Mutating a nanobody against the UPF0311 protein OHS58_03500

The target is the UPF0311 protein OHS58_03500 from Actinomycetes: MTHPELTMELVARLEVLIAEPIDAGVTPAGHRRVIPITGGRVDGPRVTGEVLGIGADWSVVRGDGVAAVTAKYLIRTDDGVVLTVTNPGAFTAPGIVTSPRIEAPEGPYAWLNDAVLVGTLVPLLDGARPRGVSLQFHQVRVK

The starting binder is a nanobody of 113 residues: EVQLVESGGGVVQPGGSLRLSCVASRIPGIAYLIAWYRQTPGNQRDWLATIYIGGDTNYADSVKGRFTVSRDNAKNTVYLQMNSLRPEDTALYYCRDIFLDYWGQGTLVTVSS

In silico complex, binder last:
């Protein structure tokens, strides 16, 4: 008996724009910084639309120095469907890997509710601080 | 707690080169987003360059072409290679972890005859 092989297929490329972090200080969870999400764009192949300007990344630097992120925001597809994204991630070398979850209403995007997704993230550098992040979401499937 | 230590500053003649190092320590992983700044007396710190853990870089126009930022992830170290140095490059040079919002103490570079 062998475990099945996995494959990964690109679902979407995202640019998520951000504003200056809001520093909430050191709490029992760690150093809390909330990074507002101001908008952005989603380009296919499976989801195309815009990132709505409501949401944030609820970043924390834990007492052991590890940074953890969780972004939550909305996408409106070009055909008018609103999707809810929750995207936690961990900082790994050489970058950030995320495990996004997308909730979708009944209709053409409902398959997203059961999709197992993995994300990668690269900063969009503009000056000293990023103006946003570039993400790719891939669906993991049994081959 | 995170500690950033700059080194490699010194006195150099105009047209010379220096390589600065920024070593990140007391961090469970590798520094994700490091920037270099410099400061002259009476002025704000000027941003020079930023480097991401994956290697992507960005430069201020004032140093583009003369300064190069790089990193060695095995050593958790970021470098600033400064070429074609001019007297106006004389400053205290700092590294900063942008993500953790933490500064090093700085290393002095003096460019003079």

The site combines target strands, bearing Arg33, Val61, Ala67 and Pro123, with loops that include Phe91 to Ile96 and Leu125 to Pro130. The nanobody meets it with all three binding loops, CDR1 to CDR3, and its framework residue Trp47. Numbering runs sequentially along each chain and follows no antibody scheme. All structures and outcomes are computed, and none has been confirmed by experiment.

The first design, Tyr32Thr/Leu33Ile/Gly54Ile, is a much poorer predicted binder than the start. Originally, Tyr32 in CDR1 lies against target Phe91 and hydrogen bonds to its backbone, Leu33 meets target Pro130, and Gly54 grazes target Pro94. The mutant cannot be placed reliably on the target, so its contacts offer no explanation.

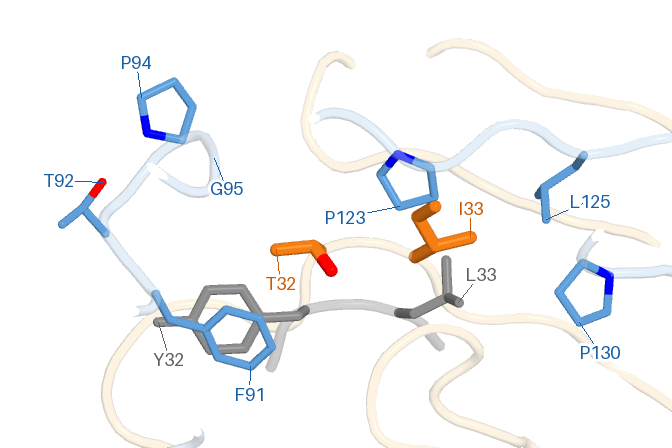
Tyr32Thr/Leu33Ile is shown near target Phe91, Pro123 and Pro130, with old side chains gray, new ones orange and target residues blue. Each close-up shows one of several predicted models, with close polar atoms joined by dashes; the description keeps to bonds found in a majority of the models.

Tyr32Arg/Tyr52Ile/Asp101Glu, also made from the start, is predicted to be harmful. Arg32 hydrogen bonds to the target backbone at Phe91 and Ala93, and Glu101 forms salt bridges with target Arg33 and Arg129. Ile52, however, lacks the tyrosine's ring and its bond to the backbone of target Leu121. Added polar contacts evidently do not guarantee improvement.

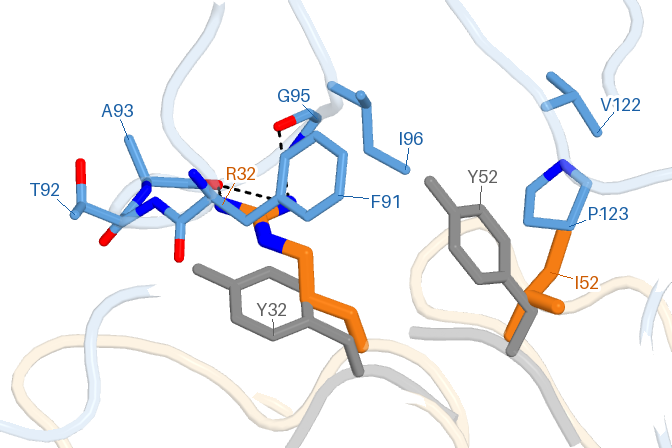
Tyr32Arg/Tyr52Ile is shown with target Phe91, Ala93 and Pro123.

Phe99Ser, in CDR3, is predicted to be damaging. The backbone hydrogen bond to target Arg33 survives, but packing against target Ala67 and Phe91 disappears. Serine is probably too small and polar to cover this hydrophobic patch.

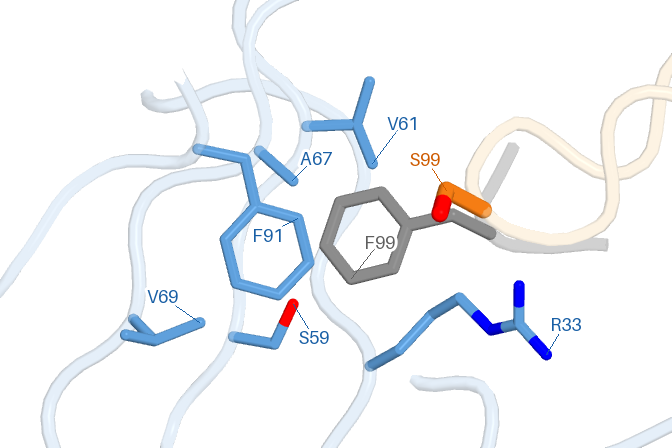
Phe99Ser is shown with target Arg33, Ala67 and Phe91.

Tyr32Asn/Arg96Tyr/Leu100Arg gives a better predicted binder and becomes the best design so far, the base for further mutations. Tyr96 removes a positive charge from beside target Arg129, plausibly easing repulsion. Arg100 keeps the leucine's contact with target Val61, adding Ala67 and a hydrogen bond to the Gly65 backbone. Asn32 still touches target Phe91 but loses the backbone bond. No single mutation can take the credit.

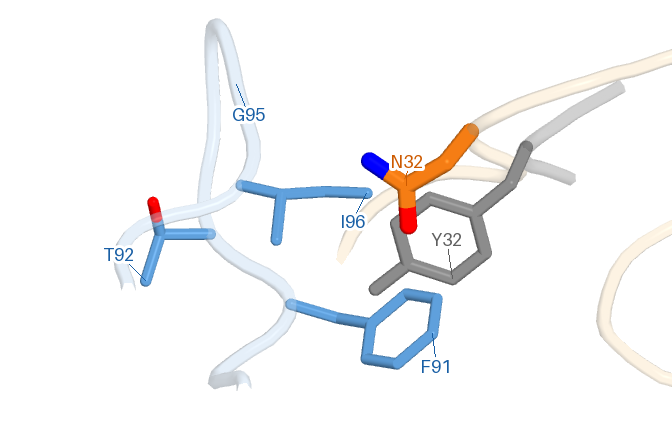
Tyr32Asn is shown with target Phe91, Gly95 and Ile96.

Ile34Met/Phe99Met/Arg100Phe is predicted to be very harmful. The nanobody sits differently, and Phe100 lies against target His31, Arg33 and Val61, unable to supply the arginine's bond to Gly65. Met99 retains the backbone bond to target Arg33 and the contact with Phe91. Binder position 34 makes no steady contact before or after, so any effect there is probably indirect.

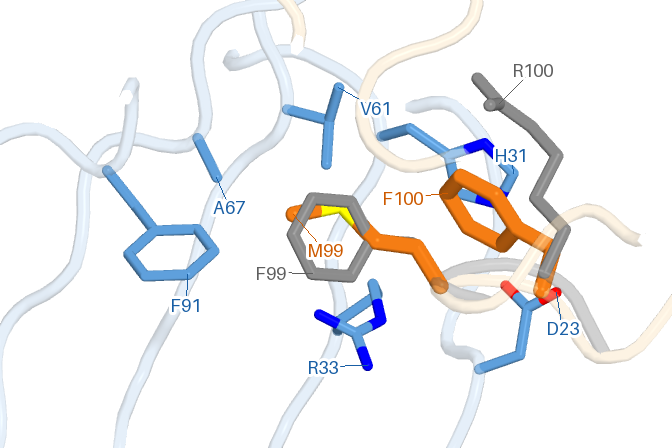
Phe99Met/Arg100Phe is shown with target His31, Arg33, Val61 and Phe91, with the old binder laid onto the new pose.

Tyr52Phe/Gly54Asn/Asn58Lys, all in CDR2, yields a poorer predicted binder. Without a hydroxyl, Phe52 cannot bond to the backbone of target Leu121. Lys58 trades the asparagine's packing on target Leu125 and bond to Gly127 for a bond to the Leu125 backbone, while Asn54 finds no lasting partner. CDR1 also loses contact with target Phe91 and Pro130.

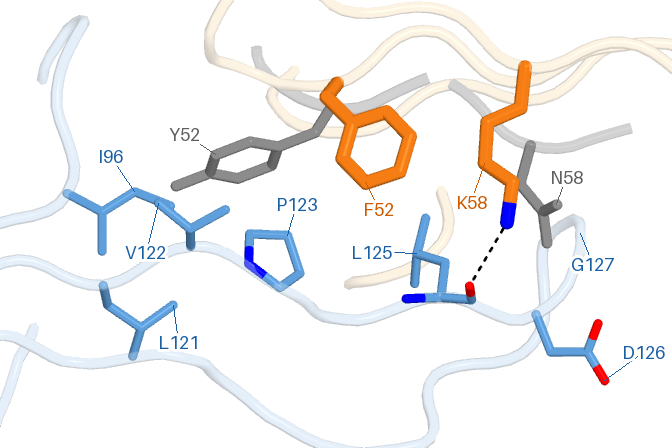
Tyr52Phe/Asn58Lys is shown with target Leu121, Pro123, Leu125 and Gly127.

Ile30Val/Leu33Ile/Asp101Pro is predicted to be severely damaging. Binder position 30 remains marginal, but residue 33 exchanges target Pro130 for Leu125, and Tyr52 loses its bond to target Leu121. Pro101 removes a negative charge near target Asp23 and rests against His31 and Arg33. The branching of Ile33 or the rigidity of Pro101 may disturb the binder's loops.

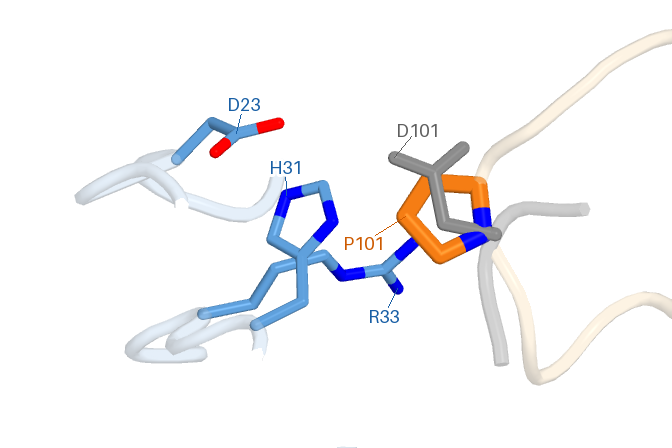
Asp101Pro is shown with target Asp23, His31 and Arg33.

Ile30Tyr/Asn32Ile/Tyr52Phe is predicted to be advantageous, and all three mutations enter the best design so far. Tyr30 lies against target Thr92 and Ala93, where isoleucine hardly reached. Ile32 and Phe52 both gain contact with target Ile96, suggesting that better hydrophobic coverage outweighs the lost bond to target Leu121. Tyr52Phe has now appeared in both a poorer and a better design, so a combination's result need not describe each member.

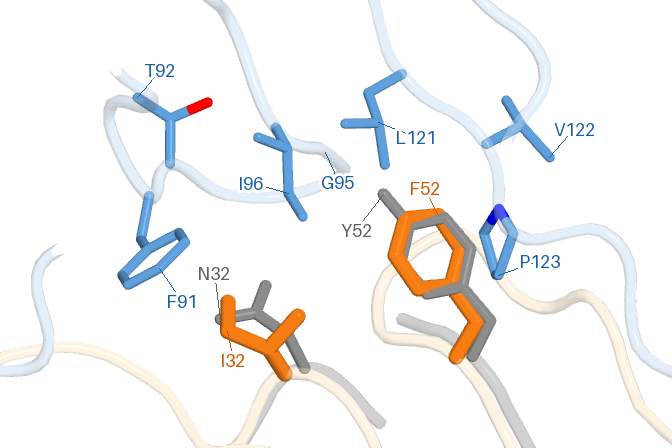
Asn32Ile/Tyr52Phe is shown with target Phe91, Ile96, Val122 and Pro123.

Tyr30Ala/Tyr96Arg/Arg100Phe is a poorer predicted binder than the best design so far. Ala30 gives up the packing on target Thr92 and Ala93, Arg96 replaces a hydrogen bond to target Arg129 with a like charge, and Phe100 loses the bond to target Gly65. The nanobody shifts, and any of these losses could contribute.

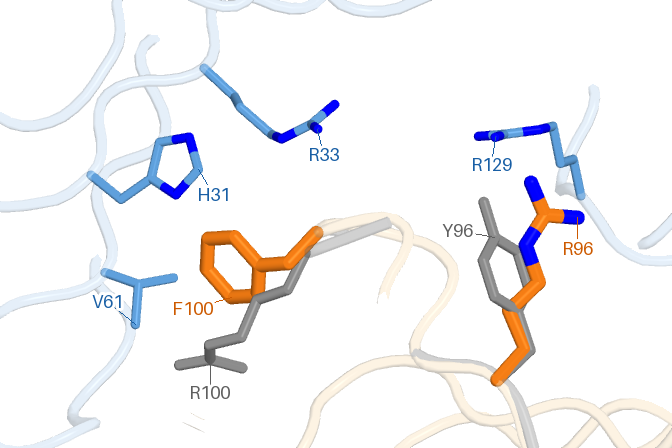
Tyr96Arg/Arg100Phe is shown with target His31, Val61 and Arg129, with the old binder laid onto the new pose.

Asp101Ser is predicted to be harmful. Serine removes a like charge near target Asp23 and hydrogen bonds to Arg33, both seemingly useful changes. However, the aspartate's packing against target His31 and Arg33 goes, as do distant contacts with target Val66, Ile96 and Val122. Aspartate may help hold the binder in position.

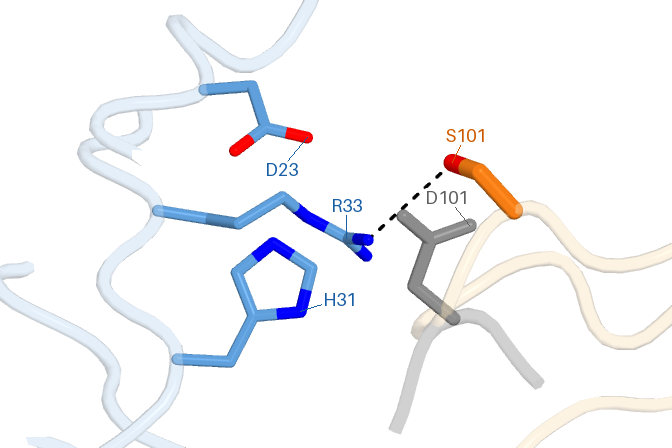
Asp101Ser is shown with target Asp23, His31 and Arg33.

With Tyr30His/Ile53Arg/Asp56Thr, the nanobody is a poorer predicted binder. Tyr30 and Ile53 together cover the target loop from Thr92 to Gly95, whereas the more polar His30 and Arg53 only brush target Phe91 and Ala93. Firmer contact between Thr56 and target Leu125 apparently does not compensate.

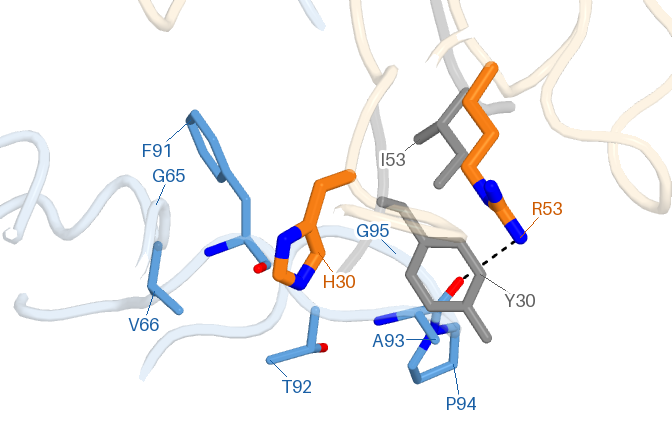
Tyr30His/Ile53Arg is shown with target residues Phe91 to Gly95.

Leu33Val/Thr50Ala/Phe99His is predicted to be highly damaging. Val33 meets target Leu125 instead of Pro130, and binder position 50 stays peripheral. His99 keeps target Phe91 but loses Ile96 and the backbone bond to Arg33, which suggests that CDR3 is no longer seated as before.

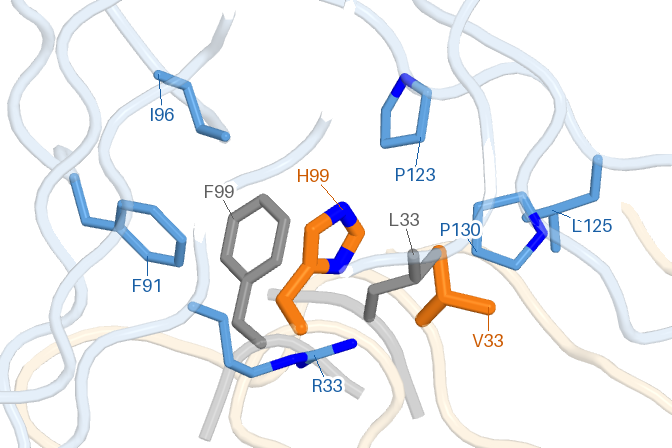
Leu33Val/Phe99His is shown with target Arg33, Phe91, Leu125 and Pro130.

Phe99Met alone is predicted to be tolerated, with essentially no change, and is not carried forward. Methionine loses target Ile96 but preserves the Phe91 contact and the backbone bond to Arg33. Read beside Phe99Ser, this suggests that hydrophobic bulk matters more than an aromatic ring. It also casts suspicion on the other two mutations in Ile34Met/Phe99Met/Arg100Phe, although that design has a different parent.

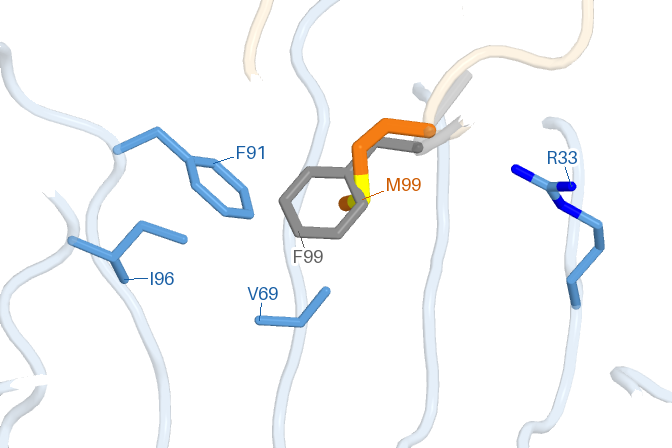
Phe99Met is shown with target Arg33, Phe91 and Ile96.

Asp56Leu/Tyr96Trp/Arg100Ile is predicted to be harmless but brings no gain, leaving the best design so far unchanged. Leu56 settles against target Leu125, Trp96 packs against target Arg129 instead of hydrogen bonding, and Ile100 keeps target Val61 without the Gly65 bond. New packing may balance the lost hydrogen bonds.

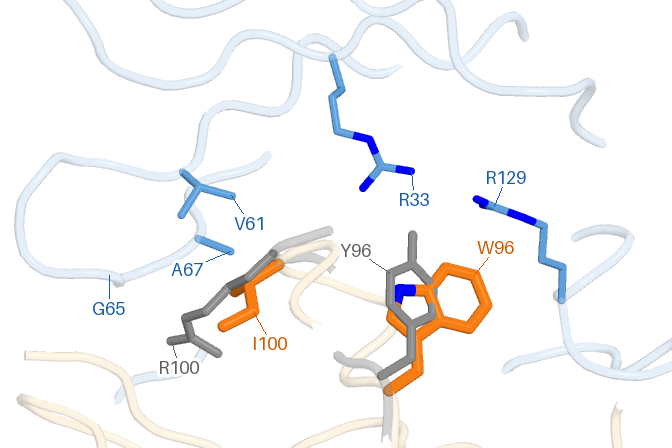
Tyr96Trp/Arg100Ile is shown with target Val61, Gly65 and Arg129.

Leu33Lys/Tyr96His/Ile98Val makes a far poorer predicted binder. The original residues contact target Pro130, Arg129 and Arg33, respectively, but no trustworthy complex emerges for the mutant. Placing a charge where leucine meets a nonpolar proline could be costly, though this remains conjecture.

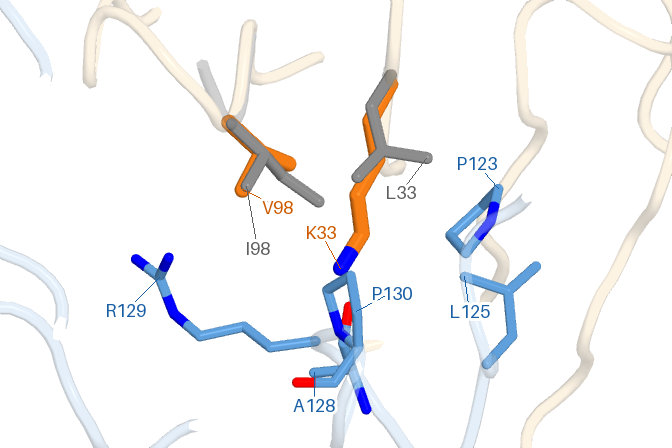
Leu33Lys/Ile98Val is shown with target Pro123, Arg129 and Pro130, with the variant laid onto the earlier design's pose.

Ile32His is predicted to be helpful and is kept. Histidine preserves the packing against target Phe91 and Ile96 and adds hydrogen bonds to the backbone of Ala93 and Gly95. Because the mutation stands alone, the gain belongs to it. Its compact ring probably suits this loop by covering nonpolar side chains while offering nitrogens to the exposed backbone.

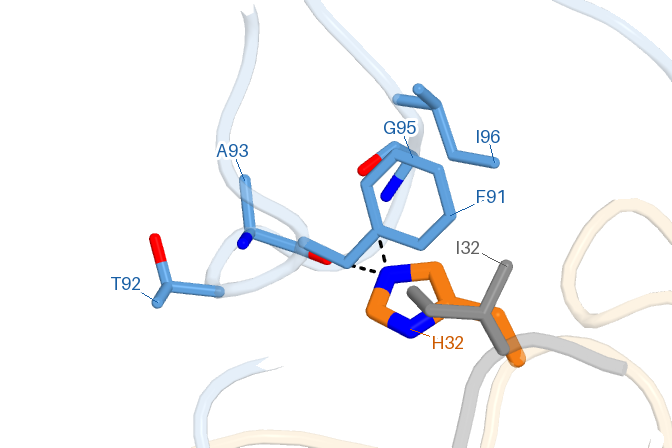
Ile32His is shown with target Phe91, Ala93, Gly95 and Ile96.

The best design overall carries Ile30Tyr/Tyr32His/Tyr52Phe/Arg96Tyr/Leu100Arg. It is a far better predicted binder than the start, and its interface is modelled with confidence.

Its sequence is: EVQLVESGGGVVQPGGSLRLSCVASRIPGYAHLIAWYRQTPGNQRDWLATIFIGGDTNYADSVKGRFTVSRDNAKNTVYLQMNSLRPEDTALYYCYDIFRDYWGQGTLVTVSS

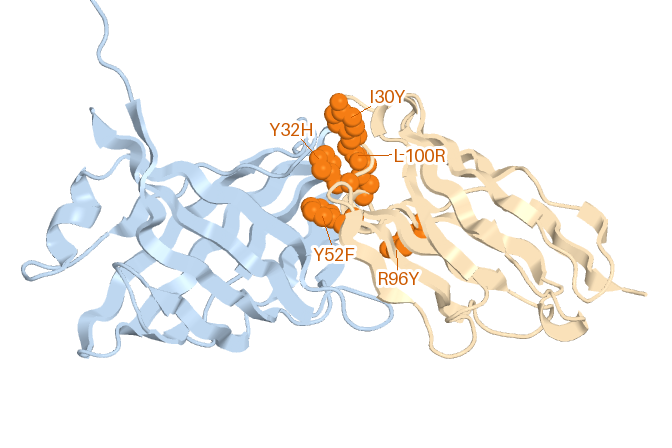
The final complex is shown with the target pale blue, the binder pale orange and side chains that differ from the start as orange spheres.

The predictions favor a binder that closely covers the target loop from Phe91 to Ile96. Single mutations give the clearest evidence: binder position 32 does best with histidine, which both packs and bonds to the backbone, and position 99 needs a large hydrophobic side chain such as phenylalanine or methionine. Asp101 is preferred to serine despite nearby target Asp23. Combinations support, less directly, aromatic residues at binder positions 30 and 52 and isoleucine at 53.

Around this center, the favored binder keeps Pro28 against target Asp64 to Val66, Leu33 against target Pro123 and Pro130, Trp47 and Asn58 by target Gly127, and the backbone of residues 98 and 99 bonded to target Arg33. An uncharged aromatic suits binder position 96, and either arginine or isoleucine at 100 can cover target Val61. The predictions discourage a small polar residue at binder position 99 and, on the evidence of combinations only, a positive charge at 96, phenylalanine at 100, proline at 101, or replacement of Leu33 with isoleucine, valine or lysine.